Scientist: The target is adenosylhomocysteinase, with this sequence: MRGEDRDTYYRHIQQVLDTRPHLTLDDGADLVTTLHRERTDVLPGVRGGTEETTTGVVRLRAMARSGALRYPIVAVNDAKTKHWFDNRYGTGQSAVDGILRATNLLLAGRTVVVCGYGSCGRGVAARARGMGAHVVVTEVDPLAALEAVMDGFPVLPMAEAARRGEVFVTVTGNRDVVRREHFEVMRDGAVLANAGHFDVEIDVAALREMSTRYRKVREHVEEFTLRDGRRLYLLAEGRLVNLAAAEGHPAAVMDMSFANQALCVEWLARSAGELDAQVYPVPEPIDRQVAALKLEAMGVRIDELTPEQRRYLESWEEGT

The starting minibinder is: MKLIIANLESIEIDPNEDAKERIKEKIKELFRESQKLEKFSGGYEKLKKMFIKILQELGKSSR

The predicted pose of the binder on its target:
């Protein structure tokens, strides 16, 4: 963020705090941290808050552990209706959209390496395969790797995947997933994209050091020519390709985030007197209710348990 | 979803069943709007406005 944009951003935060809110709805914890650090005059009136992002939840959990957090926070980011659907379907679609918009590549028949097989990685892998790509997965976690294998994806070490891949998509949440030793063996014309939250998954500094020539060949596409004449293409400067090159998540996925926020605000308002200043998960009944309301709005009906079935599931003695 | 303001008129909230049902209906309206093709033009901003109205309804129910 530029200095002028940063100043404007924090001025808006102060304007929000000037309204003396009872509940904070935050997106990255900048509002909540500013409130605790600079606006202790507003703190006593705040009953609770929600946090929409992974980054914000991490920061707020750290505040809670240190004892600095003064009011309860609900981690809306961690709701199943947020986490599973936003990450798997929203990010999976928008990352592929960003790659296609930036490059206009035909994915059919290409080897696409998906680095990371969490919720986002599953989403990207499934969609790239649906477009006809030969998807290879890389992972460091044996459980995630086994899931990828059983989902029908070959899993390779990154060093081997680097030799075969034509498009690389990082979605790990870790740093230097694609780095110098991988650039050294990549095919001419390889495309590098990041769909992980931070811009450190691709070691862009190493790529620059290895390059004899650089040019921007399209909006959001940088060409790096290596000493041996191979050309590697970096999308969106290694930043989130789905935000930089595409329009972000589809509105249909964001609607569940709004529903979670609304129901969590209602829950916080009722429960604030009973809650410690900690980061709480979304209550399971709220997660289920968001899913149920979404299904109803879509016109999808599901079965309901009979009273007898409910009693059976709640009974310790039915097995006798 | 940056800097959405939620300001309740009361710290104590215990909405009645009618208010809870109204909130559920408004959430369903938001979901139905989200499914419309016409959302191409400004769809996110419309959903955000609908969300803000839900927060305002919750604020009223806090009485």
């Amino acid at each position: 963020m530029r200095g002028e944009d940063r100043d404007t951003y924090y001025r808006h935060i102060q304007q929000v705090l000037d309204t003396r809110p009872h509940l904070t709805l935050d997106d990255g914890a900048d509002l909540v941290t500013t409130l605790h650090r600079e606006r202790t005059d507003v703190l006593p009136g705040v009953r609770g808050g929600t946090e929409e992002t992974t980054t914000g939840v991490v920061r707020l959990r750290a505040m809670a552990r240190s004892g600095a957090l003064r009011y309860p926070i609900v981690a809306v980011n961690d709701a199943k209706t947020k986490h599973w659907f936003d990450n798997r379907y929203g990010t999976g679609q928008s990352a592929v959209d960003g790659i296609l918009r930036a490059t206009n590549l035909l994915l059919a028949g290409r080897t696409v390496v998906v680095c990371g097989y969490g919720s986002c990685g599953r989403g990207v892998a499934a969609r790239a395969r649906g477009m006809g790509a030969h998807v290879v997965v890389t992972e460091v976690d044996p459980l995630a790797a086994l899931e990828a294998v059983m989902d029908g994806f070959p899993v390779l070490p990154m060093a081997e995947a680097a030799r075969r891949g034509e498009v690389f998509v990082t979605v790990t949440g870790n740093r230097d997933v694609v780095r110098r030793e991988h650039f050294e063996v990549m095919r001419d014309g390889a495309v590098l994209a990041n769909a992980g939250h931070f811009d450190v998954e691709i070691d862009v500094a190493a790529l620059r050091e290895m390059s004899t020539r650089y040019r921007k060949v399209r909006e959001h596409v940088e060409e790096f020519t290596l000493r041996d004449g191979r050309r590697l293409y970096l999308l969106a400067e290694g930043r989130l390709v789905n935000l930089a090159a595409a329009e972000g998540h589809p509105a249909a996925v964001m609607d569940m985030s709004f529903a979670n926020q609304a129901l969590c605000v209602e829950w916080l308002a009722r429960s604030a007197g009973e809650l410690d200043a900690q980061v709480y998960p979304v209550p399971e009944p709220i997660d289920r209710q968001v899913a149920a309301l979404k299904l109803e709005a879509m016109g999808v009906r599901i079965d309901e348990l009979t009273p007898e079935q409910r009693r059976y599931l709640e009974s310790w003695e039915e097995g006798t | 979803m940056k800097l959405i303001i939620a300001n309740l008129e009361s710290i104590e909230i215990d909405p009645n069943e009618d208010a809870k049902e109204r909130i559920k209906e408004k959430i369903k309206e938001l979901f139905r709007e989200s499914q419309k093709l016409e959302k191409f033009s400004g769809g996110y901003e419309k959903l955000k406005k609908m969300f803000i109205k839900i927060l305002q309804e919750l604020g009223k129910s806090s009485r």

Colleague: Every structure here is a model, and every statement about binding is a prediction from a computed interface score, not a measurement.

Scientist: What happens with Phe31 to Arg, in the binder's first helix?

Colleague: Predicted affinity falls, so the starting design remains the current lead. Phe31 lies against the target's Asp255, Met256, Ala259, Leu293, Lys294 and Ala297. Arginine forms a salt bridge with Asp255, but loses Ala259 and Leu293 and brings positive charge near Lys294. The pose also shifts. The salt bridge probably cannot repay the lost nonpolar contact and the repulsion.

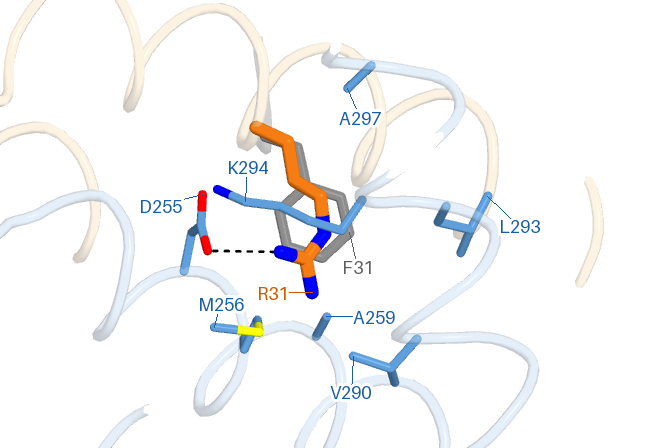
Phe31 to Arg near the target's Asp255, Leu293 and Lys294, with the old side chain gray, the new one orange and target residues blue. Each close-up shows one of several predicted models, with close polar atoms joined by dashes; the discussion ignores those that don't recur across predictions.

Scientist: And Ile4 to Val, in the first strand?

Colleague: Predicted affinity rises, and this mutant becomes the current lead. Ile4 only grazes the target's Leu25. In a shifted pose, Val4 nestles against the target's Val16, Pro21 and Thr24, and its backbone hydrogen-bonds with those of Leu23 and Leu25. Binder Leu8 and Ile11 lose contacts, but the new strand pairing plausibly outweighs that.

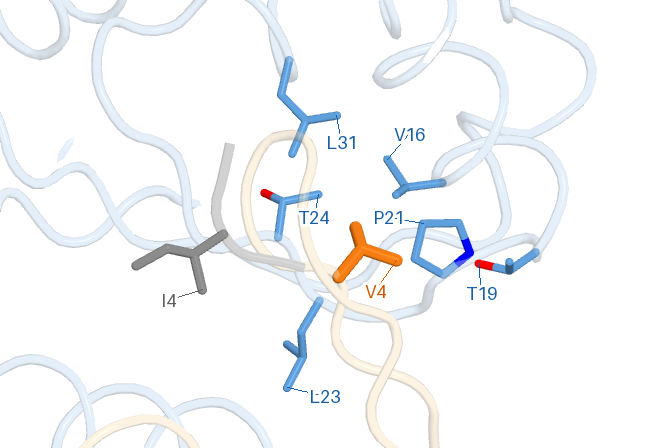
Ile4 to Val, with the old binder laid onto the new pose, near the target's Val16, Pro21, Leu23 and Thr24.

Scientist: What about Ile13 to Val, in the second strand?

Colleague: Predicted affinity is lower, and the swap is dropped. Ile13 lightly brushes the target's Leu23, Val265 and Ala269, while valine just reaches Arg270. The pose moves, and binder Met1 leaves the target's His22, Leu23 and Arg47 for Asp27 and Phe258. That rearrangement may matter more than the slight local contacts.

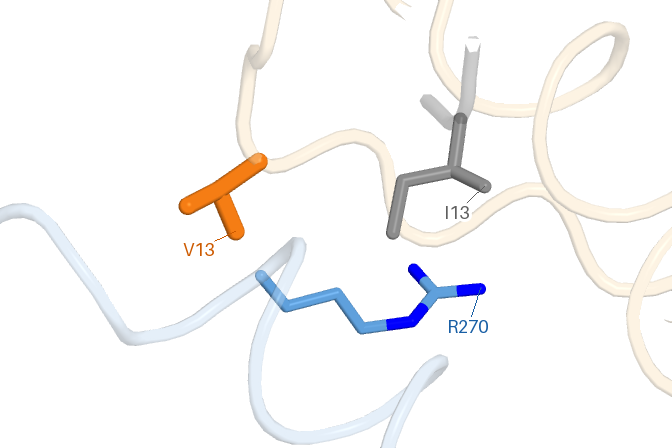
Ile13 to Val, with the old binder laid onto the new pose, beside the target's Arg270.

Scientist: Suppose Val4 to Ile comes with Lys24 to His, in the first helix?

Colleague: The pair is inferior by the score, so the current lead stands. Ile4 keeps the strand pairing and trades the target's Thr24 for Leu31. His24 touches the target's Gln289 and Leu293, as lysine does. Elsewhere, binder Ser10 and Lys20 lose contact with the target's Thr19 and Glu266, respectively. Neither swap can be blamed alone.

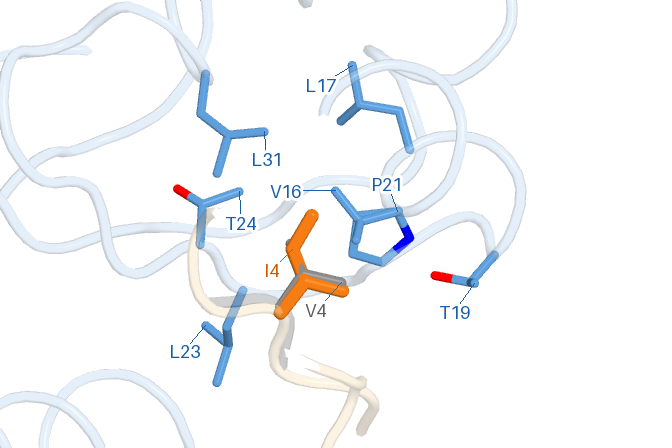
Val4 to Ile among the target's Val16, Pro21, Leu23, Thr24 and Leu31.

Scientist: How about Ala6 to Ser, in the loop after the first strand, plus Gln35 to Met, in the first helix?

Colleague: Predicted affinity is higher, and both swaps enter the current lead. Ser6 retains the backbone hydrogen bond with the target's Leu25, though it gives up alanine's contacts with Asp26 and Leu31. Gln35 touches the target's Met298, and Met35 reaches Ala297 as well. A flexible, nonpolar side chain should suit that patch, but the gain belongs to the pair.

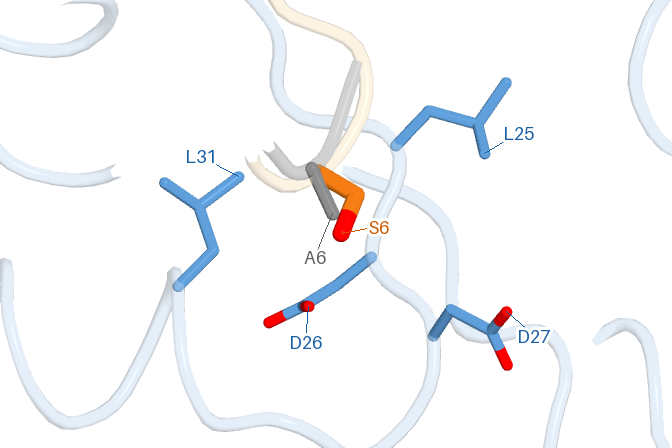
Ala6 to Ser near the target's Leu25, Asp26, Asp27 and Leu31.

Scientist: What do Ser34 to Ala and Ile54 to Val do, one in each helix?

Colleague: Predicted affinity is about the same, and neither is kept. Ala34 still rests on the target's Asp255 but cannot make serine's hydrogen bond, which suggests that bond is dispensable. Binder position 54 only skims the target's Ala262 with either side chain.

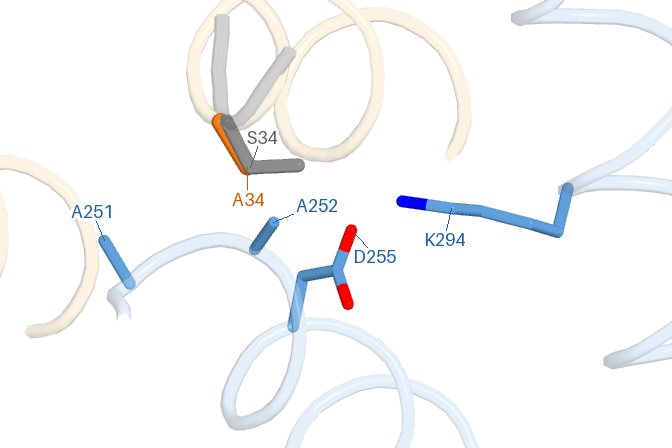
Ser34 to Ala near the target's Ala251, Ala252 and Asp255.

Scientist: And Phe31 to Met?

Colleague: It ties with the current lead by the score, so phenylalanine stays. Methionine loses the target's Ala259 and Ala297 but holds Asp255, Met256, Leu293 and Lys294. Unlike arginine, it is uncharged and keeps Leu293, so this site seems to favor hydrophobic bulk without requiring a ring.

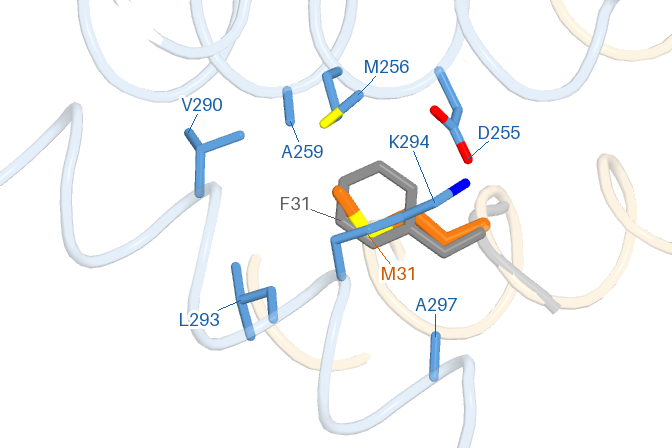
Phe31 to Met among the target's Met256, Ala259, Leu293, Lys294 and Ala297.

Scientist: What comes of Lys2 to Arg, in the first strand?

Colleague: Predicted affinity holds steady, and lysine remains. Both side chains hydrogen-bond to the backbone of the target's Thr19, and both residues keep the backbone pairing with His22 and Leu23. Arginine adds a bond to the target's Arg20 backbone but loses contact with Pro21, apparently an even trade.

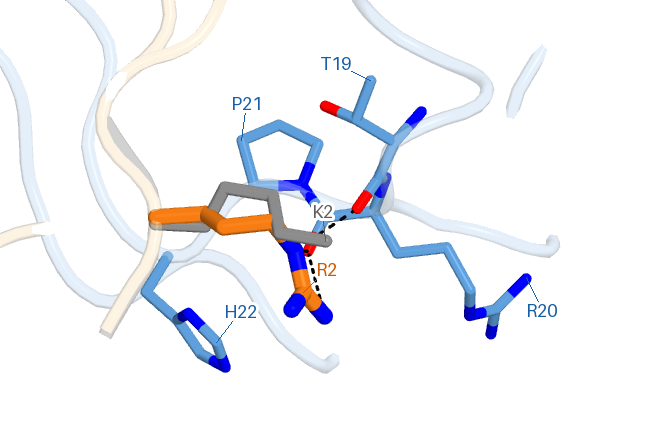
Lys2 to Arg beside the target's Thr19, Arg20, Pro21 and His22.

Scientist: What if Ser10 to Ile, in the second strand, accompanies Ser34 to Ala?

Colleague: There is no real change in predicted affinity, so the current lead is unaltered. Ile10 gives up serine's hydrogen bond to the target's Thr19, while still touching it and adding Val16. Ala34 again loses the bond to the target's Asp255, this time gaining contact with Ala252. Added nonpolar contact may offset the missing bonds.

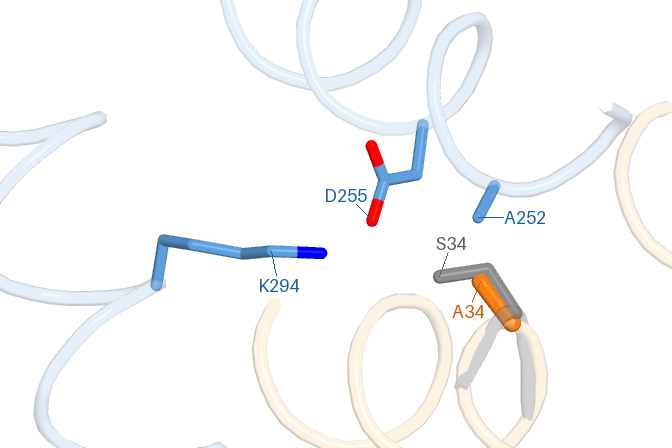
Ser34 to Ala near the target's Ala252, Asp255 and Lys294.

Scientist: And Lys2 to Thr with Ile5 to Met, both in the first strand?

Colleague: Predicted affinity falls, and both are discarded. Thr2 loses lysine's bonds to the target's Thr19, His22 and Leu23, and touches Leu31 instead. Ile5 has only a faint contact with the target's Leu25, whereas Met5 takes over the pairing with His22 and Leu23. The strand appears to have been reseated less favorably, though either swap could be responsible.

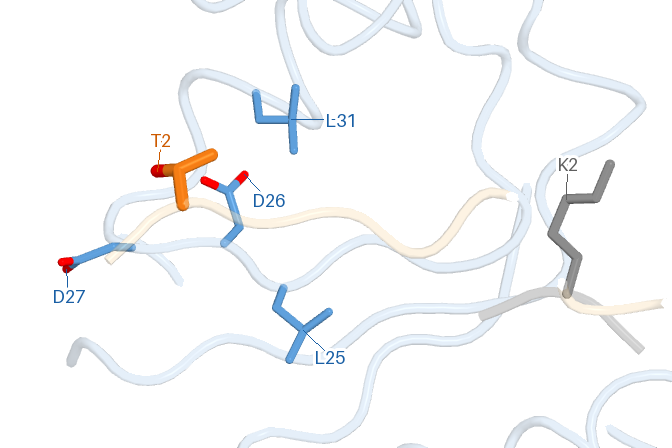
Lys2 to Thr, with the old binder laid onto the new pose, near the target's Leu25, Asp26, Asp27 and Leu31.

Scientist: What about Phe51 to Thr, in the second helix?

Colleague: This mutant is inferior by the score and is set aside. Phe51 spans the target's Leu25, Phe258, Gln261 and Ala262, while threonine reaches only Phe258. Binder Leu30 also loses touch with the target's Asp255 and Phe258. A small polar side chain probably leaves this largely hydrophobic site underfilled.

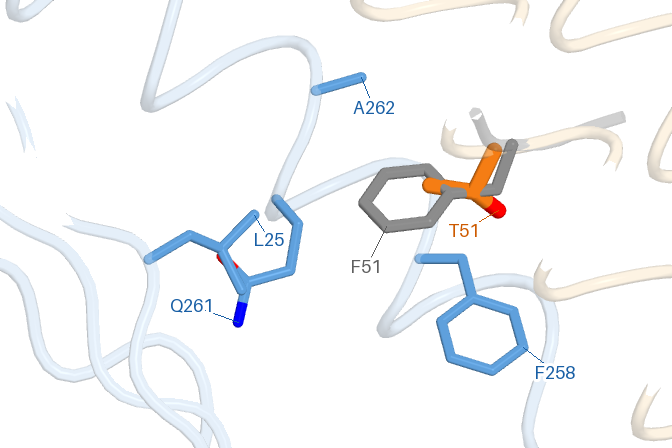
Phe51 to Thr among the target's Leu25, Phe258, Gln261 and Ala262.

Scientist: How do Val4 to Met and Ile13 to Tyr fare together?

Colleague: Predicted affinity is far lower, so neither carries forward. Met4 still touches the target's Val16 and Pro21, but loses Thr24 and the backbone pairing with Leu23 and Leu25. Tyr13 leans on the target's Arg270, and the pose shifts. The lost pairing is a likely cost, although the swaps' effects cannot be separated.

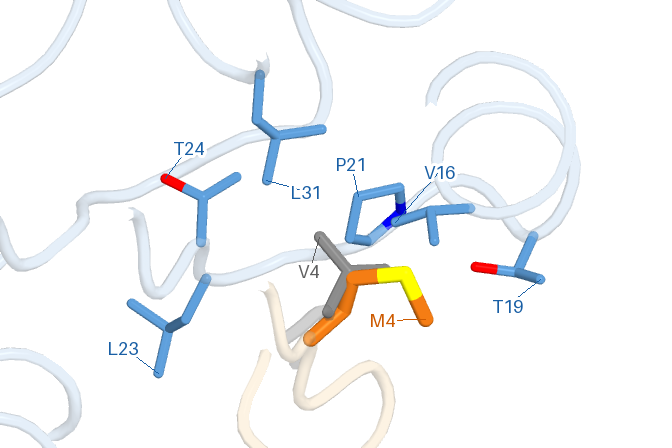
Val4 to Met near the target's Val16, Pro21, Leu23 and Thr24.

Scientist: And Met1 to Phe, at the start of the first strand, with Phe31 to Lys?

Colleague: Predicted affinity falls sharply, and the current lead stays. Met1 had rested against the target's His22, Leu23, Arg47 and Ala269, and Phe31 had filled the site around Met256 and Leu293. The mutant cannot be placed reliably, so it offers no new contacts to interpret. Lysine might share arginine's problem near the target's Lys294, but Phe1 could contribute too.

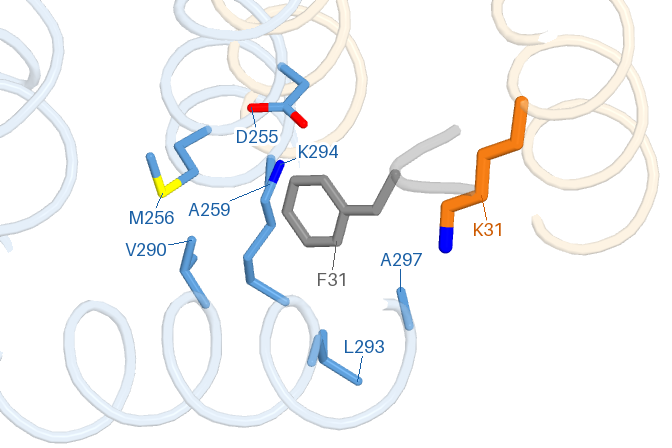
Phe31 to Lys, with the mutant laid onto the earlier design's pose, near the target's Asp255, Leu293 and Lys294.

Scientist: What does Glu9 to Val do, in the second strand?

Colleague: Predicted affinity is essentially unchanged, and the swap is not adopted. Either side chain only grazes the target's Val16. Binder Val4 gains contact with the target's Leu31, and binder Ser6 hydrogen-bonds to the target's Asp27, without evident benefit.

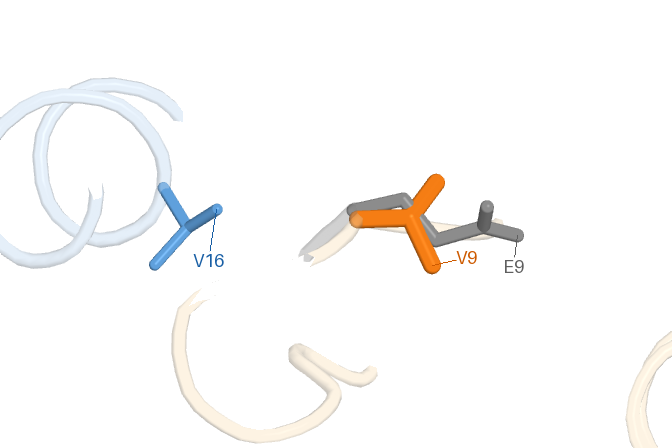
Glu9 to Val beside the target's Val16.

Scientist: Which design is best overall?

Colleague: The one carrying Ile4 to Val, Ala6 to Ser and Gln35 to Met. Its predicted affinity is far higher than the starting design's, and its interface is modeled with confidence. Its sequence is: MKLVISNLESIEIDPNEDAKERIKEKIKELFRESMKLEKFSGGYEKLKKMFIKILQELGKSSR

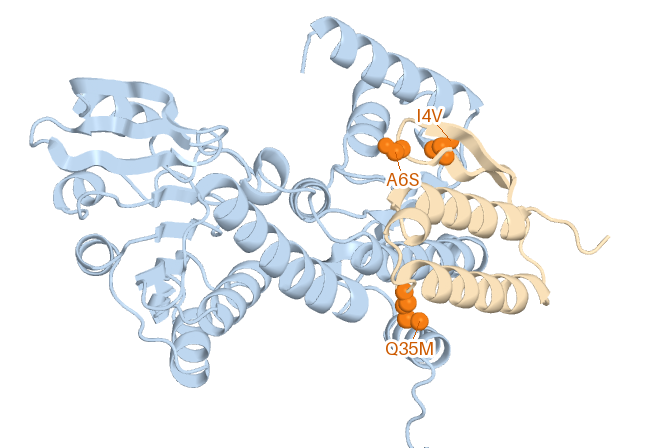
The whole final complex, with the target pale blue, the binder pale orange and side chains that differ from the start as orange spheres.

Scientist: So what does this target want from a binder?

Colleague: The predictions favor a strand paired with the target's His22 to Leu25, beside helices that cover its nonpolar surface. On the binder's strand, they favor compact valine at position 4 and a long hydrogen-bond donor, lysine or arginine, at 2. In the helices, they favor phenylalanine or methionine at 31 and a large hydrophobic side chain such as phenylalanine at 51. Ser6 and Met35 are supported as a pair, while binder positions 9, 10, 34 and 54 appear tolerant of the swaps tried. The predictions argue against positive charge at 31, a small polar residue at 51, replacing Ile13, and swaps that unseat the paired strand.